The target here is the small ribosomal subunit protein bS6 from an actinomycete, a bacterial protein that helps build the small subunit of the ribosome. The chain modelled may be one domain of it:
MRNYELVVIFDPTLEEEALEKELSKITSLIEKEKCIVSNVDKWGIRRLAYPIKKQESGYYVVIYFEGNKDIISELDRINKINDKILRHLIVKSDES

The binder is a nanobody, a single antibody domain that reaches its target mainly through loops called CDRs. The starting design is:
EVQLVESGGGLVQAGGSLRLSCVASGIRLRKYDMAWYRQPPGNERDWVATIKRDSTKYADSVKGRFTVSRDNAKNTLYLQMNSLEPEDTATYYCWDEFFQIWGQGTLVTVSS

Backbone model:
């Protein structure tokens, strides 16, 4: 397994409970696939230089995890179709 | 707390060279689309160069004179500026497309 960072920009209008529910969906998926969540770092609301999905700000979270190609593909698929996520990106922590 | 901090600006005579640096904290630069912009005095911020994972692109006005690169070990984006002209005088900004964040800028003044 390799170290990854998942950066997610959430809809800024999510209340804390809704945000935690969305985060729990992501972390539970990682753990279900026998991968390891190392840390969840909430950066909070940040202003966007240009709107994304008509939002002028976003709630930024970085999720550090150990995973494999299968979990990367599944996270990418799920996060692309989640209407509460403005953008996401998965980056290898120890390469590239 | 993601920050981009530019440095390396200063006063240089026409025909000279400068290398600008943009140091990132809180993120790793290796896979993000990054760019340099510049804002001439009294004007709008203009695109200069973009670096992607596998490619670079340049504004016509700087092609052949400027080179964008990155150093993954130092988490730093560079802009090498050669054959500088007075028209290159501007505040130069580092930009991260994914996070949509700007650096605070570094001033370059090119005198004749």
């Amino acid at each position: 397994m390799r170290n990854y960072e998942l950066v997610v920009i959430f809809d800024p209008t999510l209340e804390e409970e809704a945000l935690e529910k969305e985060l729990s969906k992501i972390t539970s998926l990682i753990e279900k696939e026998k991968c390891i969540v190392s840390n969840v770092d909430k950066w909070g609301i940040r202003r966007l230089a240009y709107p994304i999905k008509k939002q002028e700000s976003g709630y930024y979270v970085v999720i550090y995890f150990e995973g494999n190609k299968d979990i990367i593909s599944e996270l990418d698929r799920i996060n692309k179709i989640n209407d509460k996520i403005l953008r996401h990106l998965i980056v290898k922590s120890d390469e590239s | 707390e993601v920050q981009l901090v530019e440095s390396g600006g200063g006063l240089v005579q026409a025909g000279g060279s400068l290398r600008l640096s943009c140091v990132a904290s809180g993120i790793r630069l290796r896979k993000y689309d990054m760019a340099w912009y510049r804002q001439p005095p009294g004007n709008e911020r203009d695109w200069v160069a973009t670096i992607k994972r596998d490619s670079t692109k340049y504004a016509d006005s700087v092609k052949g004179r400027f080179t964008v690169s990155r150093d993954n070990a130092k988490n730093t984006l560079y802009l090498q500026m050669n054959s500088l002209e007075p028209e290159d005088t501007a505040t130069y900004y580092c930009w991260d497309e994914f996070f949509q964040i700007w650096g605070q800028g570094t001033l370059v003044t090119v005198s004749s």

Residues are numbered sequentially along each chain, not by an antibody scheme. The site on bS6 is mostly the face of a β-sheet. Its strands supply the greasy residues V7, I9, L89 and V91, the aromatic W43 and Y60, and the charged E5, R46, R87 and K92. Neighbouring loops add L48, A49, Y50, I52 and S93. A binder therefore meets hydrophobic ground dotted with charges and exposed strand backbone.

All structures and binding effects described here are a prediction model's reasonable guesses, not laboratory measurements. Each variant is compared with the working design, the best one so far. At the outset, the model cannot place the nanobody on bS6 with any confidence, so the contacts of its residues are unknown.

The first variant carries two mutations, Y32R in CDR1 and F98W in CDR3. One swaps an aromatic ring for a positive charge; the other enlarges an aromatic side chain. Predicted affinity decreases, and the starting design stays in place. The variant has no reliable pose either, so the contacts cannot explain the drop or divide it between the two mutations.

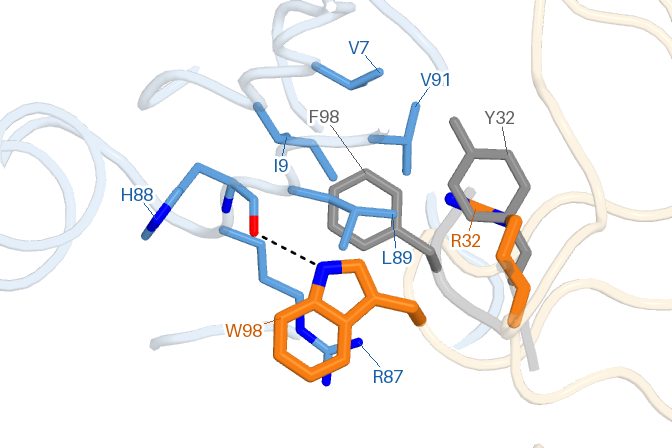
Close-up of Y32R and F98W near target residues V7, I9, R87, H88, L89 and V91, with old side chains gray, new ones orange and target residues blue. Each close-up shows one of several predicted models, with close polar atoms joined by dashes; some don't hold up in repeat predictions, and the text doesn't count them.

Next comes K31Y, in CDR1, which trades a long, positively charged side chain for an aromatic one. Computed binding hardly moves, and the working design is unchanged. With no trustworthy pose before or after, this says little about what position 31 prefers.

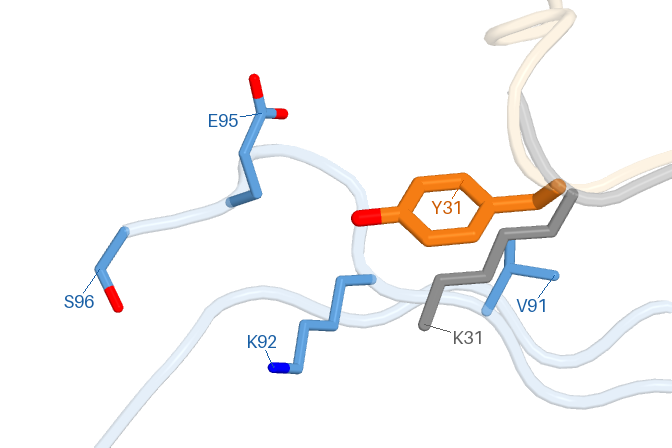
Close-up of K31Y near target residues V91, K92, E95 and S96.

Another pair follows: Y32N in CDR1 and Q100M in CDR3. The first replaces an aromatic ring with a small polar group, the second a polar amide with a greasy, flexible chain. The modelled interaction gets weaker, so neither mutation is kept. Once more there is no dependable pose, and the two effects cannot be separated.

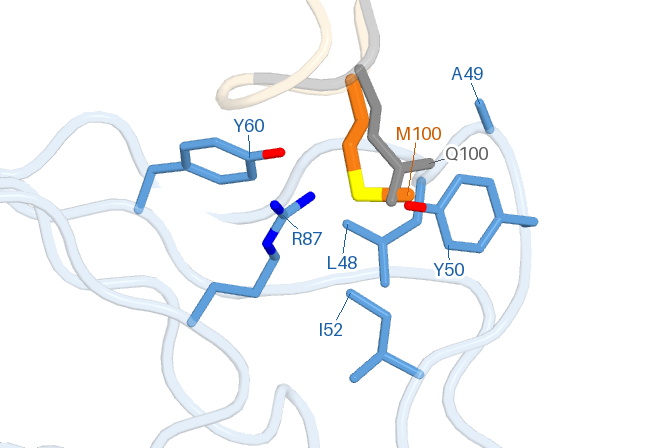
Close-up of Y32N and Q100M near target residues L48, A49, Y50, I52, Y60 and R87.

The next variant combines R30S in CDR1 with F99L in CDR3. A positive charge gives way to a small polar residue, and an aromatic ring to a compact greasy side chain. The modelled interface improves greatly, and this becomes the working design. The nanobody now has a confident placement: L99 sits against the target's W43 and Y60, and its backbone hydrogen-bonds to Y60, while S30 makes no lasting contact. Leucine plausibly suits this aromatic patch because it is hydrophobic without being bulky, but the share owed to R30S is unknown.

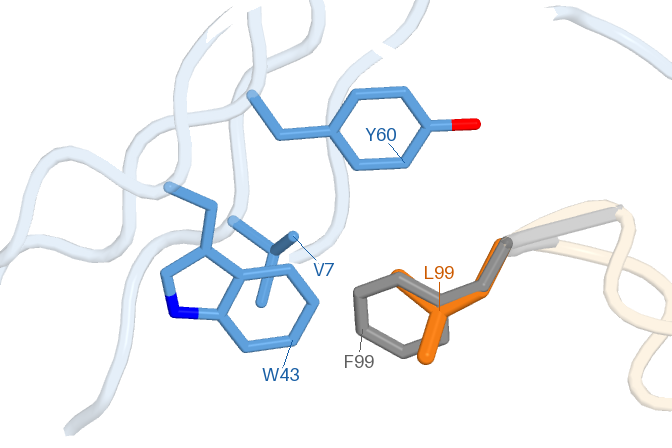
Close-up of F99L near target residues V7, W43 and Y60.

K31Y can now be tried on a design with a pose. K31 lies against the target's E5 and V91 and forms a salt bridge with E5. Tyrosine is predicted to weaken binding, and K31 stays. Y31 still rests on V91 but loses E5, and elsewhere L99 no longer packs against Y60. The missing charge pairing is a likely reason, since tyrosine cannot replace lysine's positive charge.

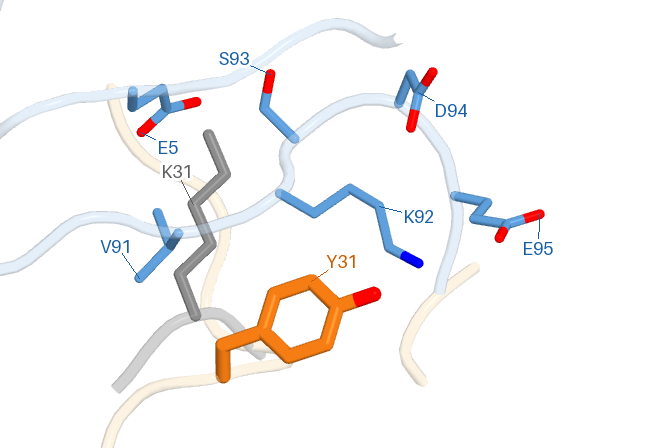
Close-up of K31Y near target residues E5, V91, K92, S93, D94 and E95.

S30E puts a negative charge in CDR1 where S30 has no steady contact with bS6. Predicted affinity stays about level, and S30 is retained. E30 ends up near the target's D94, which is also negative. That proximity offers no attraction, which may be why the added charge brings no gain.

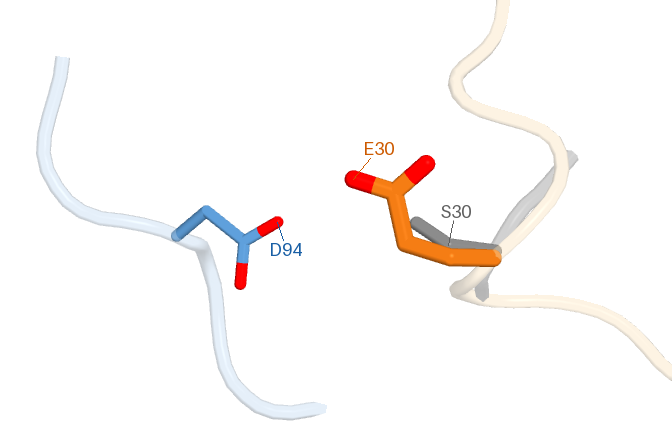
Close-up of S30E near target residue D94.

Q100M returns alone. In the working design, Q100 of CDR3 packs against the target's L48 and Y50, and its side chain hydrogen-bonds to the backbone of A49 and Y50. With methionine, computed binding goes down sharply, and Q100 remains. The confident pose disappears, so no new contacts can be listed. Methionine can fill space but cannot make a side-chain hydrogen bond of this kind, which probably matters beside exposed backbone.

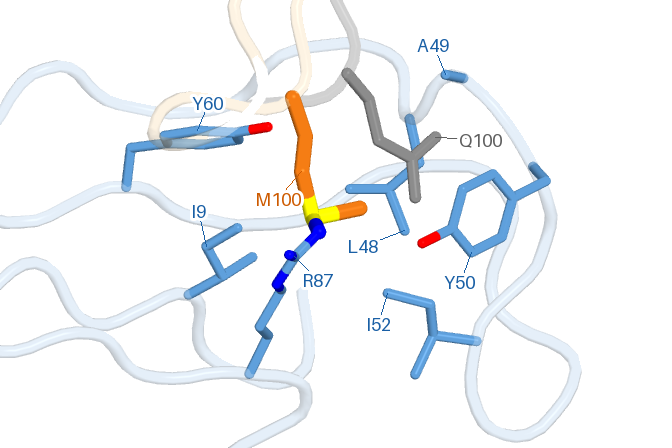
Close-up of Q100M near target residues I9, L48, A49, Y50, I52, Y60 and R87.

Q100E keeps nearly the same size and shape but exchanges the neutral amide for a negative charge. The residue it replaces is the same Q100, with its packing on L48 and Y50 and its hydrogen bonds to the backbone of A49 and Y50. The modelled interface deteriorates severely, and the working design stands. Again the pose is lost. Similar size is evidently not enough in the model; the likely trouble is a charge where a neutral polar group had fitted.

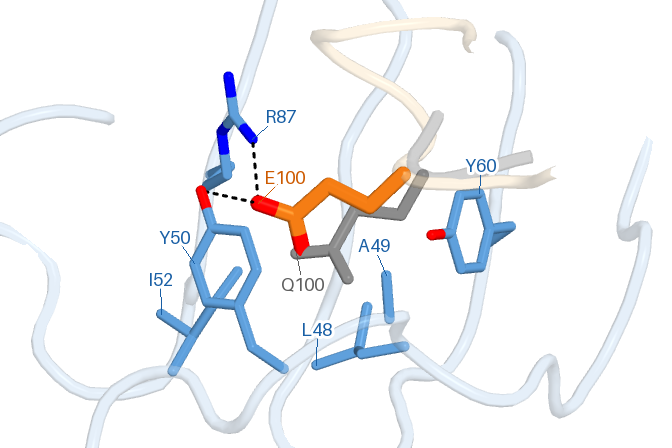
Close-up of Q100E near target residues L48, A49, Y50, I52, Y60 and R87.

F98W tests a larger aromatic in CDR3. F98 packs on the target's V7, R87, H88 and L89, and its backbone hydrogen-bonds to R87. Tryptophan is predicted to weaken binding, so F98 stays. W98 keeps all of those contacts and adds I9, but nearby W95 loses its packing on Y50 and the backbone of E97 loses its hydrogen bond to R87. The extra bulk may disturb its neighbours more than the added contact helps.

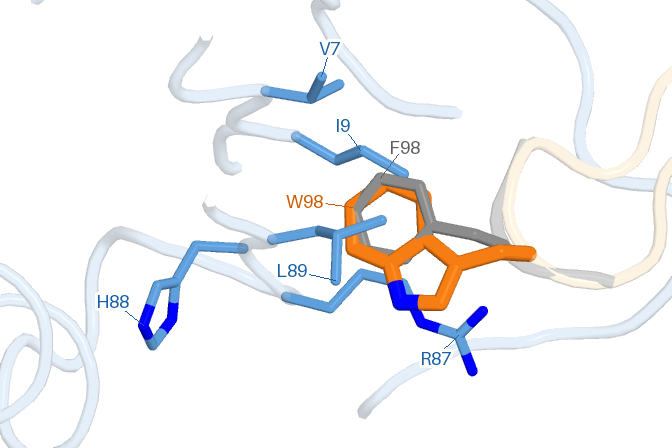
Close-up of F98W near target residues V7, I9, R87, H88 and L89.

I101L is a subtle change at the end of CDR3, between two greasy side chains of equal size but different branching. I101 only grazes the target's R46. The modelled interaction gets weaker, and isoleucine is kept. L101 touches R46 just as lightly, while the salt bridge between K31 and the target's E5 goes missing. The local contacts do not explain the result, and why CDR1 should respond is unclear.

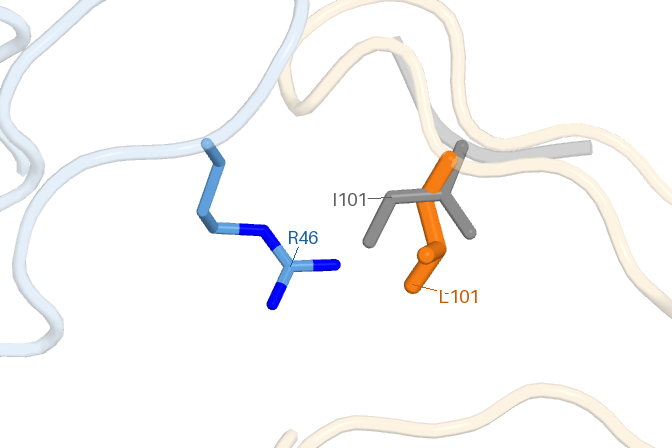
Close-up of I101L near target residue R46.

Q100R brings a long, positively charged side chain to the spot where Q100 packs on L48 and Y50 and hydrogen-bonds to the backbone of A49 and Y50. Predicted affinity decreases drastically, and the mutation is dropped. No reliable pose survives. Arginine can form hydrogen bonds, so its size and charge are the more likely obstacles.

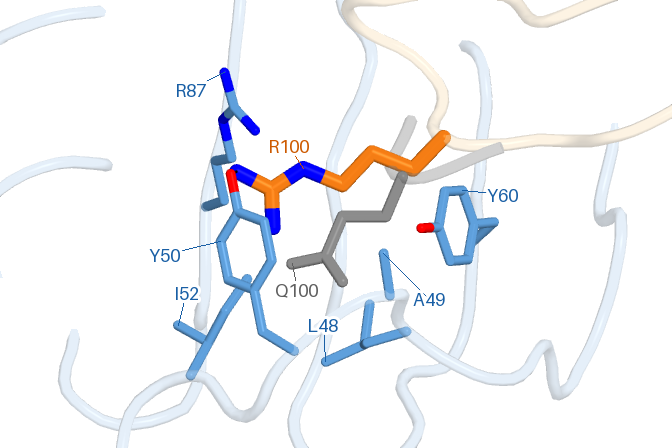
Close-up of Q100R near target residues L48, A49, Y50, I52, Y60 and R87.

K31H goes back to CDR1, replacing lysine with a shorter, ring-shaped polar residue. K31 packs on E5 and V91 of the target and forms the salt bridge with E5. Computed binding goes up, and H31 joins the working design. H31 hydrogen-bonds to E5 and packs on V91 and S93. Histidine may suit this mixed spot because it combines a polar group for E5 with a flat ring for V91.

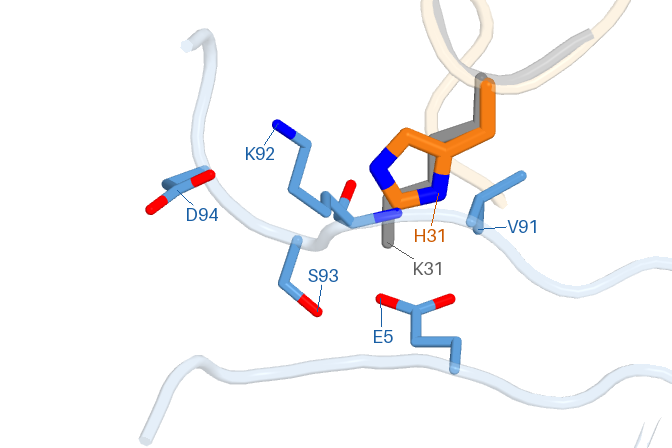
Close-up of K31H near target residues E5, V91, K92, S93 and D94.

R28P, also in CDR1, removes a positive charge and introduces a stiff residue. R28 makes no lasting contact with the target. Predicted affinity is essentially unchanged, and the arginine is left in place. P28 just grazes E5, a contact too slight to suggest much gain.

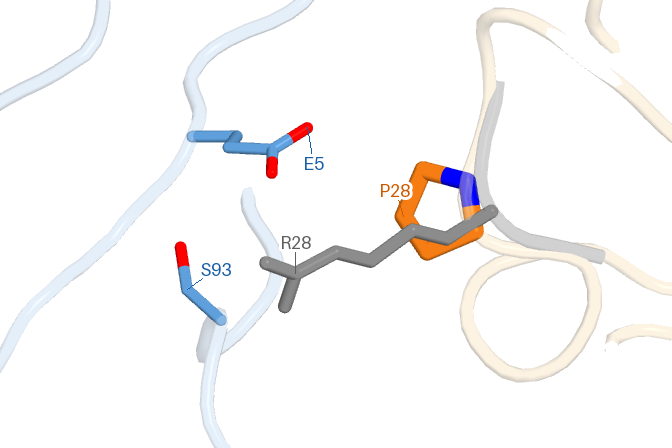
Close-up of R28P near target residues E5 and S93.

I27T replaces a greasy CDR1 side chain with a smaller one bearing a hydroxyl. I27 packs on the target's W43. The modelled interface deteriorates badly, and I27 is kept. T27 still packs on W43, but H31 loses its hydrogen bond to E5. Threonine offers W43 less hydrophobic surface, which may contribute, though the listed contacts seem too similar to account for so large a fall.

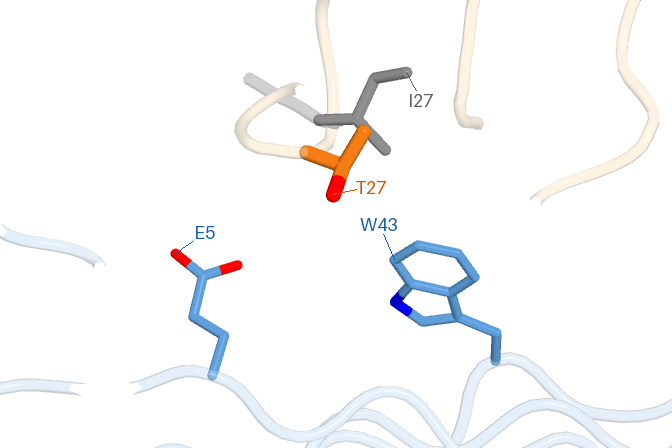
Close-up of I27T near target residues E5 and W43.

G26V gives a side chain to the neighbouring CDR1 position, where G26 has only slight contact with W43. This variant is predicted to strengthen binding, and V26 is carried forward. Valine now packs on W43, probably adding hydrophobic contact that glycine, with no side chain, cannot provide. In the new working design, H31 packs on V91 and S93, but its hydrogen bond to E5 no longer appears.

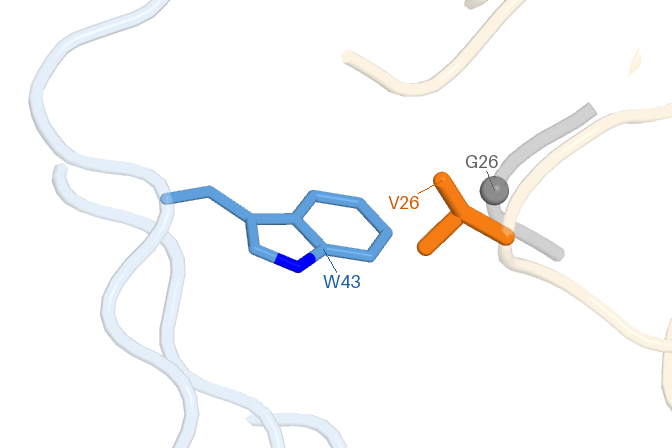
Close-up of G26V near target residue W43.

The next variant pairs R28P with H31G. R28 has no steady contact, while H31 packs on V91 and S93. The modelled interaction gets much weaker, so both original residues stay. P28 now packs on E5 and V91, and the binder's Y32 also reaches V91, but G31 merely brushes L89 and V91. Losing the histidine side chain is a plausible cause, though this pair alone cannot separate it from the proline.

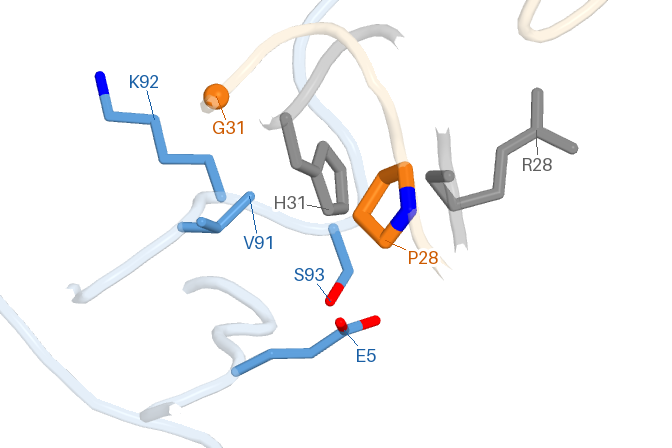
Close-up of R28P and H31G near target residues E5, V91, K92 and S93.

R28P alone, on the same working design, helps to divide that result. R28 still has no lasting contact with bS6. Predicted affinity decreases, though less than for the pair, and R28 is retained. P28 lightly touches E5. Proline thus carries a cost by itself here, and H31G probably added to it. The contacts do not show why proline costs more here than it did before V26 arrived.

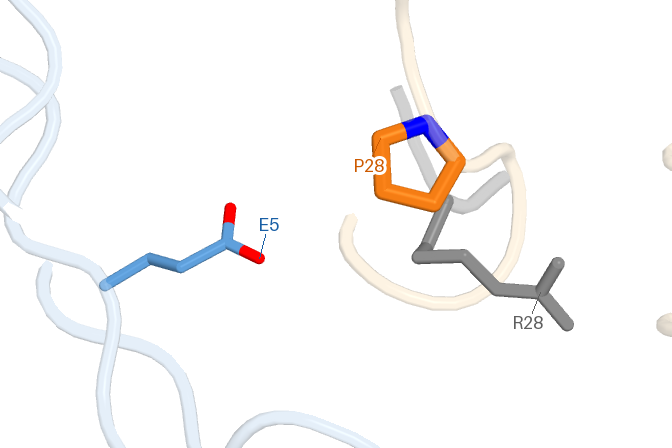
Close-up of R28P near target residue E5.

L99Y puts an aromatic ring with a hydroxyl at a central CDR3 position. L99 packs on the target's W43 and Y60, and its backbone hydrogen-bonds to Y60. Computed binding falls steeply, and leucine stays. The confident pose is gone, so the new contacts are unknown. Tyrosine's larger, more polar side chain is probably a poor replacement for compact leucine.

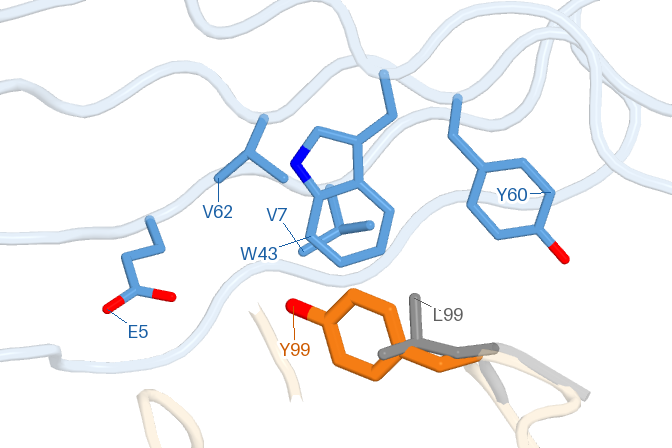
Close-up of L99Y near target residues E5, V7, W43, Y60 and V62.

Another double variant joins R28P to S30E. Neither R28 nor S30 has a steady contact with the target. The modelled interface deteriorates, and the working design is unchanged. P28 skims E5, and E30 finds no stable partner. R28P was already unfavorable alone on this background, so E30 offers no evident rescue; its own effect here remains unknown.

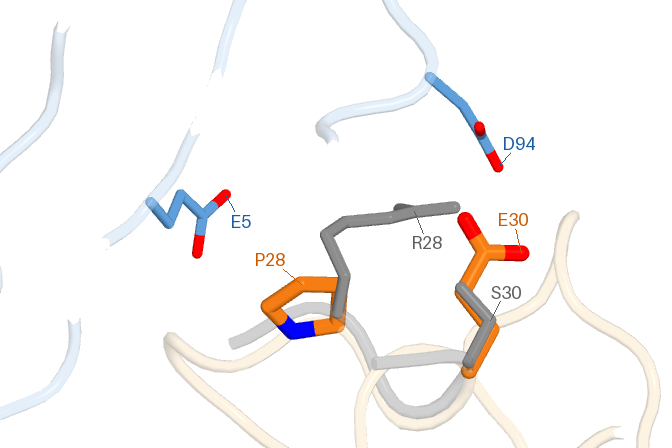
Close-up of R28P and S30E near target residues E5 and D94.

The overall best is therefore the variant that gained V26, which also carries S30, H31 and L99. Its predicted binding is far better than that of the starting design, and its modelled pose is confident:
EVQLVESGGGLVQAGGSLRLSCVASVIRLSHYDMAWYRQPPGNERDWVATIKRDSTKYADSVKGRFTVSRDNAKNTLYLQMNSLEPEDTATYYCWDEFLQIWGQGTLVTVSS

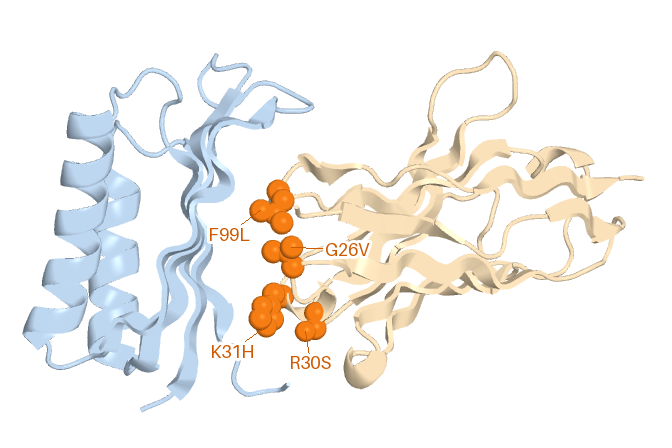
The whole final complex, with bS6 in pale blue, the nanobody in pale orange, and the side chains that differ from the start (V26, S30, H31 and L99) as orange spheres.

What does this target want from a binder? The predictions favor a CDR3 that combines greasy packing with well-placed hydrogen bonds. F98 fills the hydrophobic patch of V7, I9 and L89, beside R87 and H88; tryptophan there is predicted to be worse. L99 serves W43 and Y60, where a compact greasy side chain looks best: tyrosine fares far worse, and phenylalanine was replaced only together with R30S, so its cost is uncertain. Position 100 has the clearest demand, a neutral side chain that can hydrogen-bond to the backbone of A49 and Y50. Methionine, glutamate and arginine all cost the design its confident pose. W95 and E97 support this region through Y50, and the backbone of E97 also bonds to R87, but neither residue was varied.

In CDR1, the predictions favor hydrophobic side chains against W43: V26 over glycine, and I27 over threonine. V2, in the framework, packs there too. Position 31 faces both acidic E5 and greasy V91, and histidine scores best there, ahead of lysine, which in turn beats tyrosine. Glycine looks poor, though it was tried only alongside R28P. Y32 packs on L89, but its replacements were tested only in pairs and without a reliable pose, so its importance is unsettled.

Some changes are best avoided. Proline at 28 ranges from neutral to harmful, glutamate at 30 brings no visible benefit near D94, and even the mild I101L is predicted to weaken binding, for reasons the contacts do not reveal.